Antibody Fv design against UPF0235 protein KBB96_19060

The starting design is an antibody Fv that sits on its target mainly through the long CDR-H3 loop of the heavy chain (HC), with the light chain (LC) alongside. The target is UPF0235 protein KBB96_19060 from Verrucomicrobiae, and the sequence shown may be one domain of it.

Target: MKLVVLAVPNASRSEISGWEDDPRAGRVLRVRIAAPPVEGKANAALRDFLAKSLGLSKAAVVLEKGDGSRVKTFRIPDGTALP

Starting design: VH: QVQLQESGPGLVKPSETLSLTCTVSGGSIKADILYWGWIRQPPGKGLEWIGSIRYGGSPTYNPSLKSRVTISVDTSKNQFSLKMNSMTAADTAVYYCARLDDDGWGANSDRSILLFDYWGQGTLVTVSS VL: QSALTQPPSVSGAPGQRVAISCTGSSANSGGGYDIHWYQQLPRTAPKLLIYGNSDRASGVPDRFSGSQSGTSASLVITGLQPEDEADYFCQSSDSKTYYSVFGTGTKVTVL

A model of the two together, with the target as the first chain:
Amino acid sequence: MKLVVLAVPNASRSEISGWEDDPRAGRVLRVRIAAPPVEGKANAALRDFLAKSLGLSKAAVVLEKGDGSRVKTFRIPDGTALP
Amino acid sequence: QVQLQESGPGLVKPSETLSLTCTVSGGSIKADILYWGWIRQPPGKGLEWIGSIRYGGSPTYNPSLKSRVTISVDTSKNQFSLKMNSMTAADTAVYYCARLDDDGWGANSDRSILLFDYWGQGTLVTVSS
Amino acid sequence: QSALTQPPSVSGAPGQRVAISCTGSSANSGGGYDIHWYQQLPRTAPKLLIYGNSDRASGVPDRFSGSQSGTSASLVITGLQPEDEADYFCQSSDSKTYYSVFGTGTKVTVL
């Protein structure tokens, strides 16, 4: 299944803020990340935080789209409980 | 849903100061990495960016307008505003407020990817005696 | 010098394809800026149409597509519909100054 995330970098702590409607991507999960939005480390930090938050292995959370954008599309296992 | 609404006078006399306010609802002006901007469009013409401001930061202005423009934020009212001095007939335009989002991430984090994702409806300001 | 030049107008019959160019100055020549596109229907505010050169905003039909190559970007409308009659603006920002610049605008007329 796909999970569309709106990532917010440079947060004081990583957290899932909730669902919202975004003009770019429609229905998105807003996720704040305590990391600067630089290089591959920001994407890895986001993927790792999502895996932990959703109770998934890191390998089960795959970034499919949005490598250079704050709008991210992840592939996750079907039936994953979402917040 | 984030909404932006311009308010202020529709008529300004030549040489006077335009004062506009944008009220943000459905979201906080104190939101992380967002910018708040003003754009104008003279009748039948294109869009001209006036300036933008981030909560807690200094404003950035179009160099052609910088000498007569001030943009500020009032967090207690969830508003931002535009003042433009020395108005002339050439300043007659529809004025929009808008939210800017910096979409830079990863390899693009050192590139400016500011885009205007929410717009107000616009307010016509006519400069006439 | 950041300037984004568009043709003043393009036209097509319903069902046809139209293309709008957005040609930048030196700021776009290295591919260092993303180009965003806005649709402005008559007497309305602009609305985000395409972001990051090629990604469609929410609710935008797949007949709208964007691309960027070198110093130029393009918006293509296939299967042109009467409701596509509007002004279209490209936009980018400067990475050092955070200045934003809009393209000169293109009026699309549906014949």
């Amino acid at each position: 299944m796909k999970l569309v995330v709106l990532a917010v970098p440079n947060a004081s702590r990583s957290e899932i803020s909730g669902w919202e409607d975004d003009p770019r991507a429609g229905r998105v999960l807003r996720v704040r990340i305590a990391a600067p939005p630089v290089e591959g480390k920001a994407n890895a930090a986001l993927r790792d935080f999502l895996a932990k938050s959703l109770g998934l292995s890191k390998a089960a959370v795959v970034l499919e789209k949005g490598d250079g954008s704050r709008v991210k599309t992840f592939r996750i296992p079907d039936g994953t409980a979402l917040p | 849903q984030v909404q932006l609404q311009e308010s202020g006078p529709g008529l300004v006399k030549p040489s006077e100061t335009l004062s506009l306010t944008c009220t943000v609802s459905g979201g906080s002006i104190k939101a992380d990495i967002l910018y708040w901007g003003w754009i104008r469009q003279p009748p039948g013409k294109g869009l001209e960016w006036i300036g933008s401001i981030r909560y807690g930061g200094s404003p950035t202005y179009n160099p052609s307008l910088k000498s007569r423009v001030t943009i500020s934020v009032d967090t207690s009212k969830n508003q931002f505003s535009l003042k433009m001095n020395s108005m002339t007939a050439a300043d007659t335009a529809v004025y929009y407020c808008a939210r800017l989002d910096d979409d830079g991430w990863g390899a693009n984090s050192d590139r400016s990817i500011l885009l205007f994702d929410y717009w107000g409806q616009g307010t016509l300001v006519t400069v006439s005696s | 010098q950041s300037a984004l030049t568009q043709p003043p107008s393009v036209s097509g019959a319903p069902g046809q394809r139209v293309a709008i160019s957005c040609t930048g100055s030196s700021a776009n020549s290295g591919g260092g800026y993303d180009i965003h596109w806005y649709q402005q229907l008559p007497r309305t505010a602009p609305k985000l149409l395409i972001y990051g050169n090629s990604d469609r905003a929410s609710g935008v039909p797949d007949r709208f597509s964007g691309s960027q190559s070198g110093t130029s970007a393009s918006l293509v409308i296939t299967g042109l519909q009467p409701e596509d009659e509007a002004d279209y603006f490209c936009q980018s920002s400067d990475s050092k100054t955070y200045y934003s610049v809009f393209g000169t605008g293109t009026k699309v007329t549906v014949l």

Numbering runs sequentially along each chain and follows no antibody scheme. HC D101 forms salt bridges with target R24 and R70, while HC D103 pairs with R24 and hydrogen bonds to S69 and the R70 backbone. Further along the loop, HC W105 lies in a pocket lined by target A7, P9, P37, A42, G68, S69 and K72. LC Y51 rests against target R24, LC S58 makes backbone hydrogen bonds to target P23 and R24, and LC D55 pairs with target K65.

All structures and binding effects here are computed estimates, which experiments would have to confirm. Each mutant is made from, and compared with, the working design, meaning the best one so far.

1. HC D103->K with HC S109->L is predicted to diminish binding. The mutant has no reliable pose, so its contacts cannot be read. The aspartate pairs with target R24 and hydrogen bonds to S69 and the R70 backbone, and a lysine would bring positive charge close to those arginines. Repulsion is a plausible cause, although leucine may also fit poorly where the serine touches target P37 and V38. The starting design remains the working design.

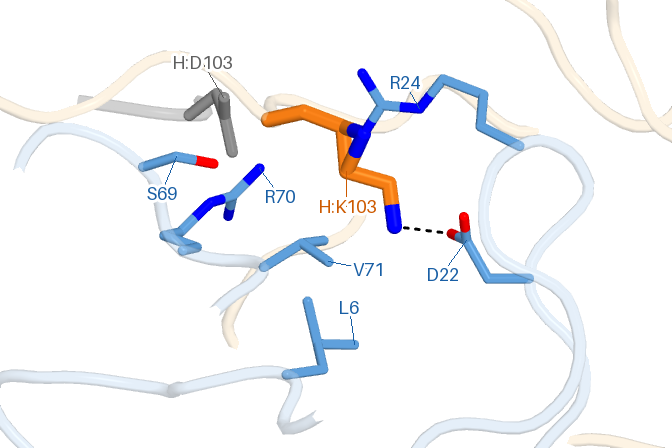
HC D103->K near target R24, S69 and R70, with the old side chain in gray, the new one in orange and target residues in blue. These views use one predicted model apiece and draw its polar contacts as dashes; only those that persist from model to model count as bonds in the text.

2. LC Y51->W is predicted to boost binding greatly. At this framework position, tyrosine packs only against target R24, whereas tryptophan keeps that contact and also reaches V71. The broader ring probably covers more nonpolar surface while still offering the arginine an aromatic face. This mutant becomes the working design.

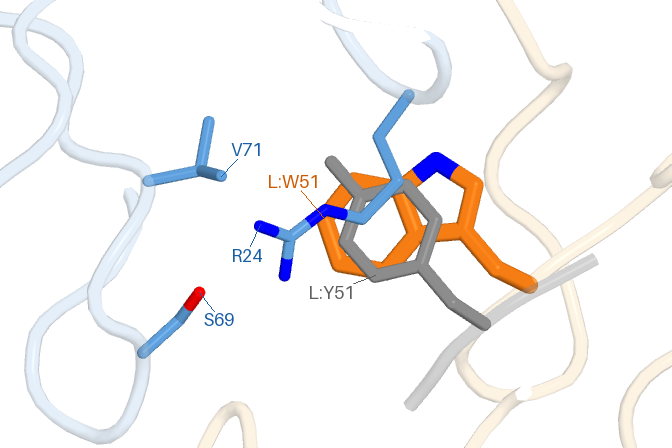
LC Y51->W with target R24, S69 and V71.

3. The mutant carrying HC D117->L and LC A57->F is predicted to bind much more weakly, and it cannot be placed on the target with confidence. In the working design, HC D117 lies against target P23, and LC A57 in CDR-L2 only grazes P23 and R24. A phenyl ring might crowd this target loop, or losing the aspartate might unsettle the base of CDR-H3. Neither mutation is kept.

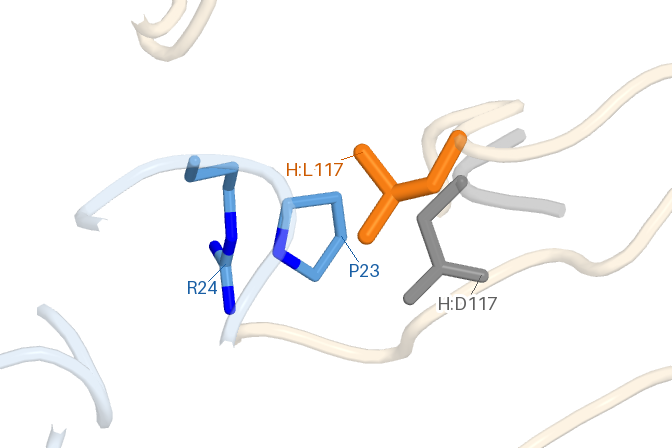
HC D117->L beside target P23 and R24.

4. Together, HC W105->F and HC A107->H are predicted to boost binding. Phenylalanine gives up the tryptophan's hydrogen bond to target N43 and its packing on G68 and S69, but reaches the hydrophobic target residues I33 and L46. Its backbone also gains hydrogen bonds to target S69 and K72, suggesting that the smaller ring lets the loop settle more closely. Where alanine has no lasting contact, histidine lies against target P37, V38 and G68 and makes a backbone hydrogen bond with E39. Either mutation could account for the gain, and both enter the working design.

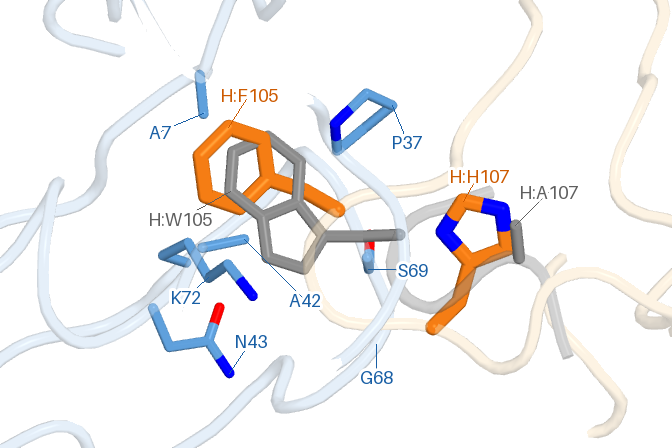
HC W105->F and HC A107->H among target A7, P37, A42, N43, G68, S69 and K72.

5. HC D101->M is predicted to diminish binding sharply. The aspartate forms salt bridges with target R24 and R70, while the neutral methionine merely brushes R24. HC F105 also loses its packing on target I33 and L46 and its hydrogen bond to K72, although the HC G104 backbone gains one to R70. The carboxylate thus appears to hold the arginines and help seat the loop, outweighing any repulsion from nearby target D22. The working design keeps D101.

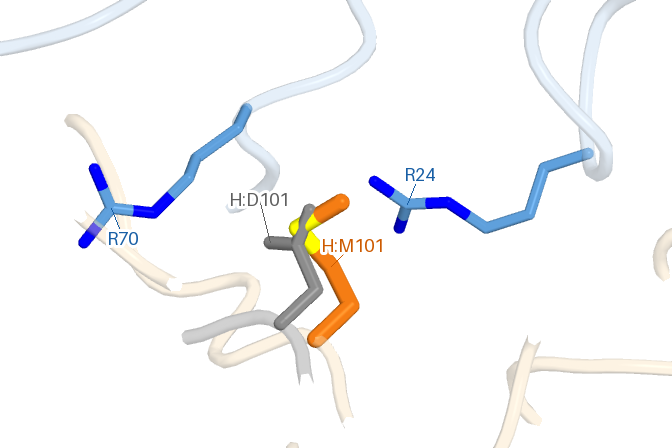
HC D101->M facing target R24 and R70.

6. With HC D101->H and LC D55->G, the Fv is predicted to bind far more weakly, and no dependable pose emerges. The mutations remove the carboxylates that pair with target R24 and R70 on the HC side and with target K65 on the LC side. Histidine is mostly neutral and glycine has no side chain, so neither can supply that charge. Given mutant 5, the HC mutation may be enough to explain the result, leaving the value of LC D55 unsettled. Both are dropped.

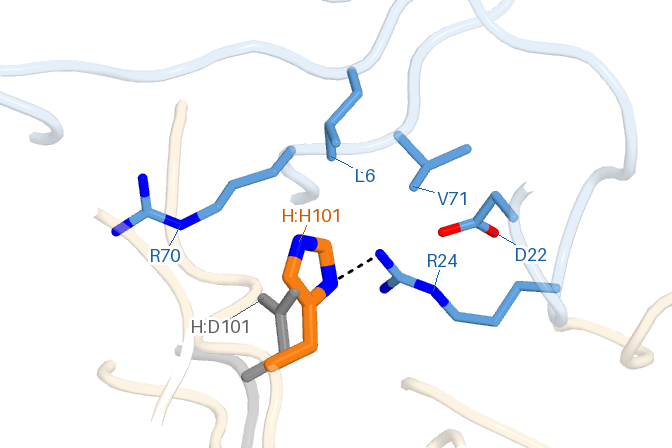
HC D101->H near target D22, R24 and R70.

7. Combining HC F105->I with LC R56->T is predicted to diminish binding severely and leaves the pose uncertain. The phenylalanine fills the target pocket around A7, P9, A42 and L46, while LC R56 has only a glancing contact with target R24. Isoleucine is hydrophobic too, but it is shorter and branches next to the backbone, which could limit its reach or disturb the loop's hydrogen bonds to target G68 and S69. The LC mutation may also contribute. The working design is unchanged.

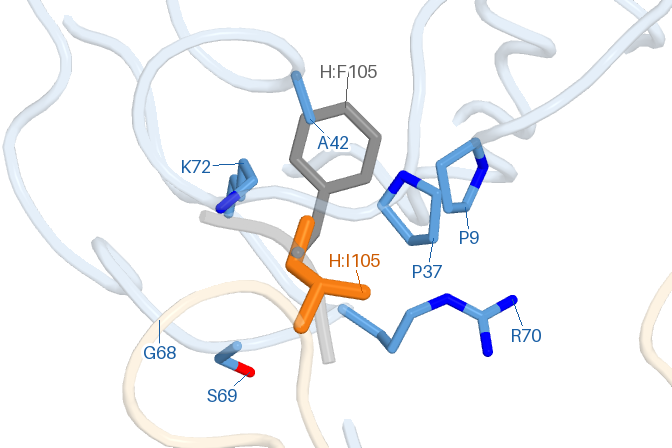
HC F105->I with target P9, P37, A42, G68, S69, R70 and K72.

8. HC G104->N is predicted to leave binding about the same. Glycine skims target P37, G68 and R70, and asparagine adds only a faint touch on P9. HC F105 and H107 lose their packing on target P37, and H107 also leaves V38, at little apparent cost. The position seems to have room for a side chain, but this mutation is not adopted.

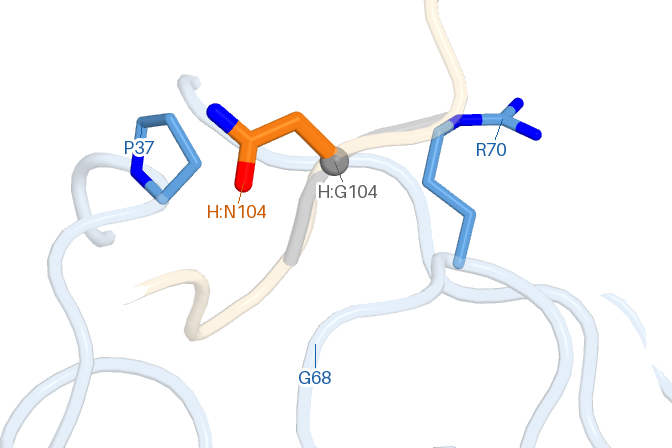
HC G104->N near target P37, G68 and R70.

9. The mutant with HC G104->Y and HC F105->M is predicted to bind more tightly. Tyrosine packs against target G68, where the lack of a side chain can let a ring approach the backbone. Methionine retains the phenylalanine's hydrogen bonds and all its pocket contacts except target I33, perhaps because an unbranched, flexible chain adapts well to the space. Nearby, HC G106 gains backbone hydrogen bonds to target E39 and G40, and HC H107 trades packing on target P37 and V38 for a hydrogen bond to D67. HC D101 stops packing on target R24 but keeps its salt bridges. The gain may come from this resettling of the loop and cannot be assigned to either mutation alone. Both join the working design.

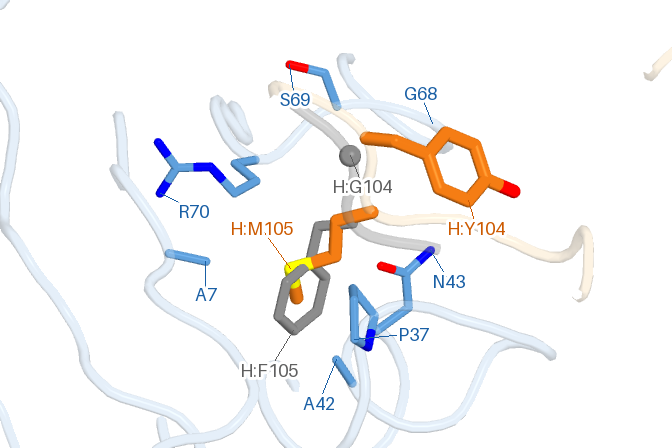
HC F105->M and HC G104->Y with target A7, P37, A42, N43, G68, S69 and R70.

10. LC W51->Y, a return to the starting residue, is predicted to diminish binding. Tyrosine still lies against target R24 but no longer reaches V71. This mirrors mutant 2 and supports the idea that the larger ring's extra coverage matters even after CDR-H3 has changed. Tryptophan stays.

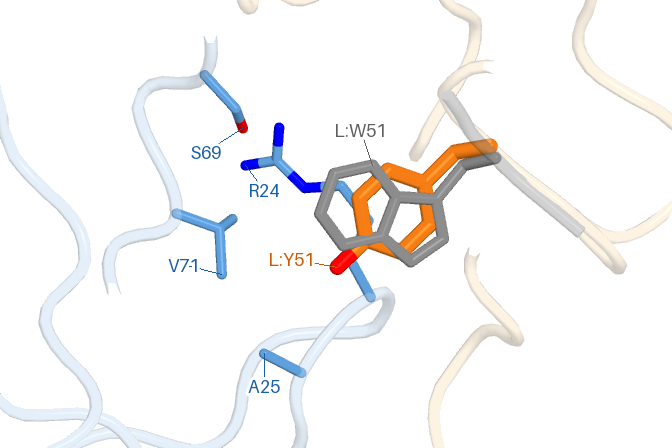
LC W51->Y beside target R24, A25, S69 and V71.

11. For HC H107->N with LC S58->V, predicted binding is essentially unchanged. Asparagine preserves the histidine's hydrogen bonds to target D67 and the E39 backbone but loses its packing on G40. Valine keeps the serine's backbone hydrogen bonds to target P23 and R24 and adds packing on P23 and A25, while LC L48 comes against R24. Both positions may be tolerant because their hydrogen bonds survive, or a gain and a loss may cancel. The pair is not carried forward.

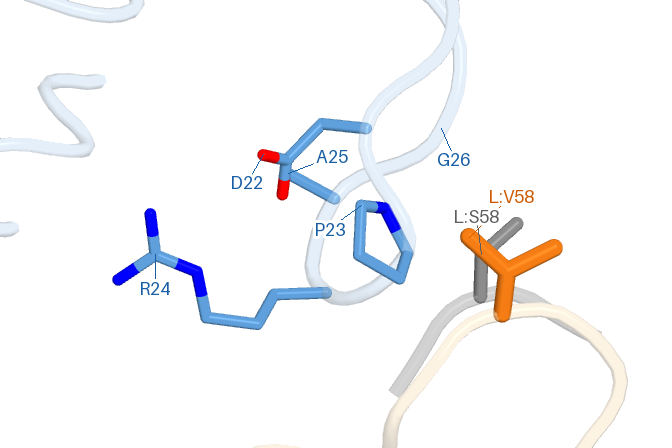
LC S58->V along target D22, P23, R24, A25 and G26.

12. HC D102->F plus LC A57->L is predicted to bind much more weakly, with no trustworthy placement on the target. HC D102 hydrogen bonds to target R70 through its backbone, so phenylalanine could in principle do the same, but it might reshape the loop and it removes a negative charge near a basic patch. As in mutant 3, a larger residue also replaces LC A57 at the edge of target P23 and R24. The effects cannot be separated, and both mutations are discarded.

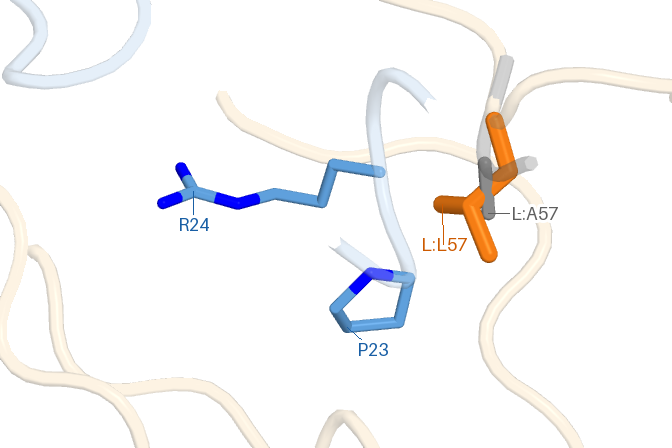
LC A57->L next to target P23 and R24.

13. Pairing HC D101->R with LC W51->Y is predicted to diminish binding greatly. The salt bridges to target R24 and R70 give way to a positive charge close to R24, and the LC ring again loses target V71. A new hydrogen bond from the HC Y104 backbone to target R70 and packing of LC L48 on R24 evidently do not compensate. The predicted loss exceeds that of mutant 10, suggesting that the charge reversal adds its own penalty. The working design stands.

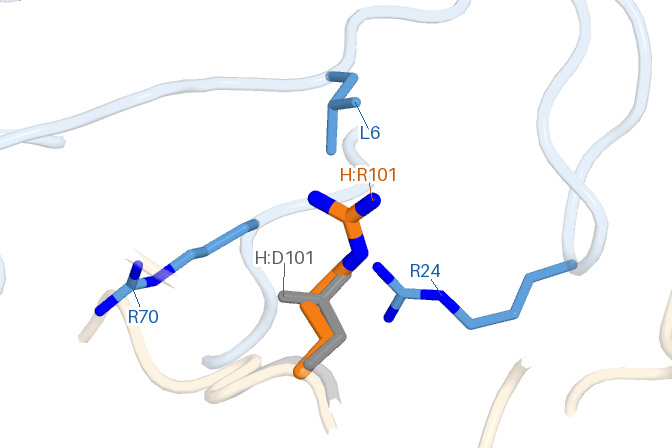
HC D101->R with target L6, R24 and R70.

14. The mutant with HC Y104->H and HC N108->F is predicted to bind far more weakly. Histidine loses the tyrosine's packing on target G68 and makes only light contact there and with P37, V38 and R70. Phenylalanine loses the backbone hydrogen bond from position 108 to target E39 and just grazes V38, while HC S109 also slips off E39. A bulky ring at 108 may push this stretch away from the target, although the histidine could share the blame. Neither is retained.

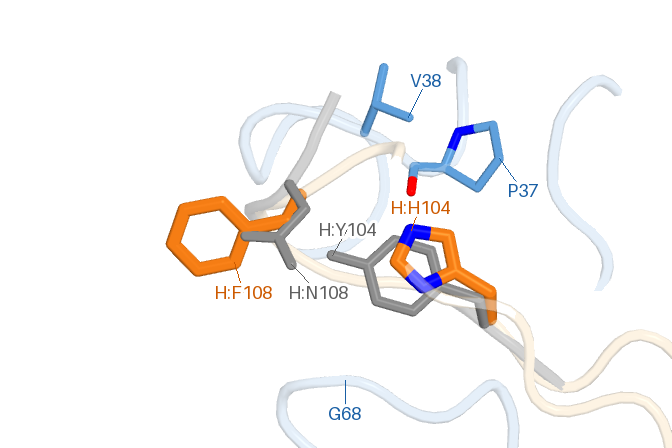
HC Y104->H and HC N108->F near target P37, V38 and G68.

15. HC Y104->F with HC N108->G is predicted to have little effect on binding. The ring at 104 now packs on target V38 instead of G68, and glycine keeps the backbone hydrogen bond to target E39. The tyrosine hydroxyl and asparagine side chain therefore look dispensable in this combination. HC S109 again loses its contact with target E39, so that loss alone is unlikely to explain mutant 14. The working design keeps HC Y104 and N108.

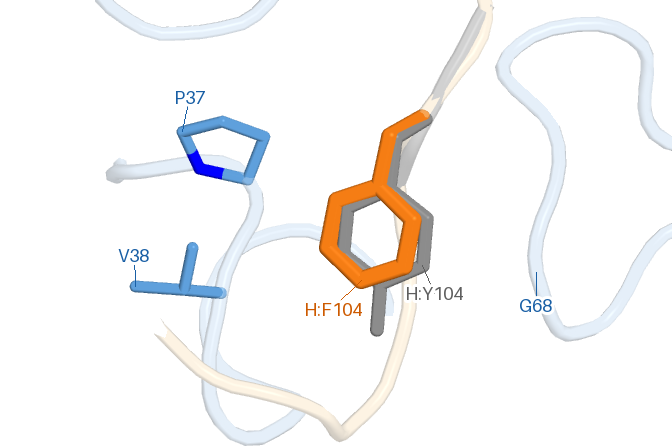
HC Y104->F beside target P37, V38 and G68.

16. Introducing HC D101->P and LC A57->H is predicted to diminish binding steeply, and the mutant finds no convincing pose. Proline cannot form the aspartate's salt bridges with target R24 and R70, and it constrains the backbone near the start of CDR-H3. Histidine adds bulk where LC A57 lightly meets target P23 and R24, but losing the aspartate could explain the result by itself. Both mutations are set aside.

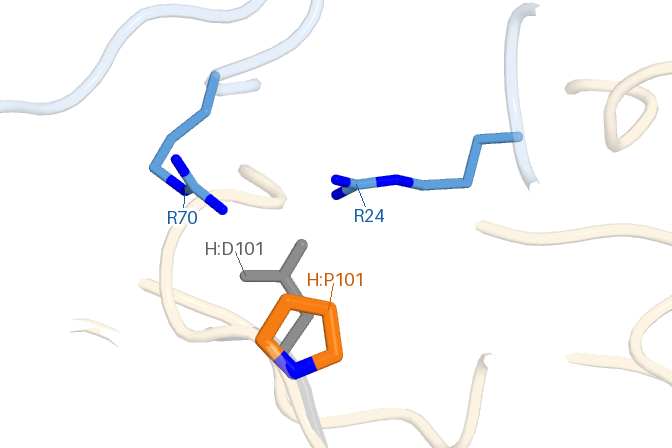
HC D101->P near target R24 and R70, with the mutant overlaid on the earlier design's pose.

17. With HC D101->T and HC Y104->R, the Fv is predicted to bind much more weakly. Threonine is polar but uncharged, and only a faint contact with target R24 remains in place of the salt bridges. Arginine at 104 makes a backbone hydrogen bond to target R70 but gives up the packing on G68. HC M105 loses its contact with target L46 and its hydrogen bond to K72, and HC G106 loses its bond to target E39. The loosening around the pocket resembles mutant 5, again suggesting that HC D101 helps seat the loop. This pair is not kept.

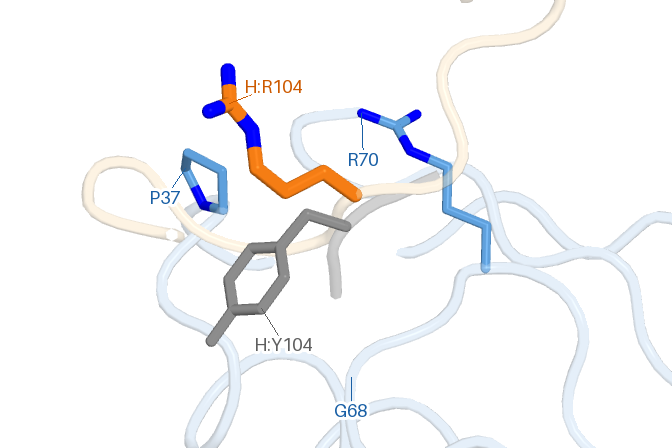
HC Y104->R near target P37, G68 and R70.

The best design overall is mutant 9, which differs from the start by HC G104->Y, HC W105->M, HC A107->H and LC Y51->W. Its interface is modelled with confidence, and it is predicted to bind far more tightly than the starting design.

Final design: VH: QVQLQESGPGLVKPSETLSLTCTVSGGSIKADILYWGWIRQPPGKGLEWIGSIRYGGSPTYNPSLKSRVTISVDTSKNQFSLKMNSMTAADTAVYYCARLDDDYMGHNSDRSILLFDYWGQGTLVTVSS VL: QSALTQPPSVSGAPGQRVAISCTGSSANSGGGYDIHWYQQLPRTAPKLLIWGNSDRASGVPDRFSGSQSGTSASLVITGLQPEDEADYFCQSSDSKTYYSVFGTGTKVTVL

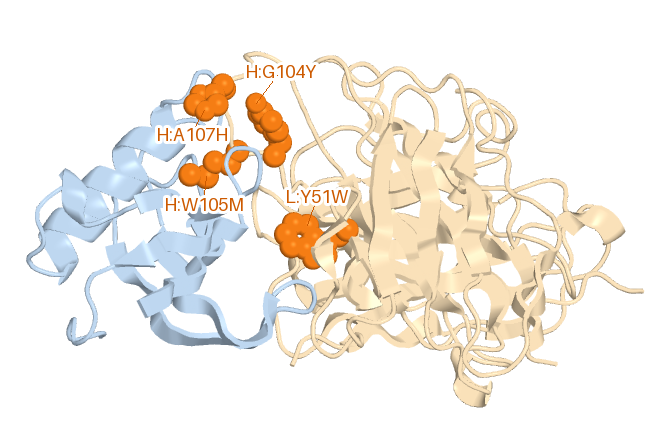
The whole final complex, with the target in pale blue, the binder in pale orange and the side chains that differ from the start as orange spheres.

The predictions favor a binder that meets target R24 and R70 with negative charge and a broad aromatic ring. Aspartate at HC 101 has the strongest support, since every mutant lacking it fares far worse, and HC D103 serves the same patch, though its role is not isolated. Tryptophan at LC 51 is preferred to tyrosine, apparently because it spans target R24 and V71.

The target pocket around A7, P9, A42 and L46 favors a hydrophobic side chain with good reach at HC 105, with methionine or phenylalanine appearing in the improved designs. The neighboring HC residues 106 to 108 should keep their backbone hydrogen bonds to the target loop from P37 to G40. Tyrosine or phenylalanine suits HC 104, and histidine or asparagine at HC 107 can hydrogen bond to target D67.

Above all, the predictions argue against removing or reversing the negative charge that faces the target arginines. They also suggest caution with isoleucine at HC 105, a bulky ring at HC 108 and larger residues at LC 57, although each of these appears only alongside another mutation.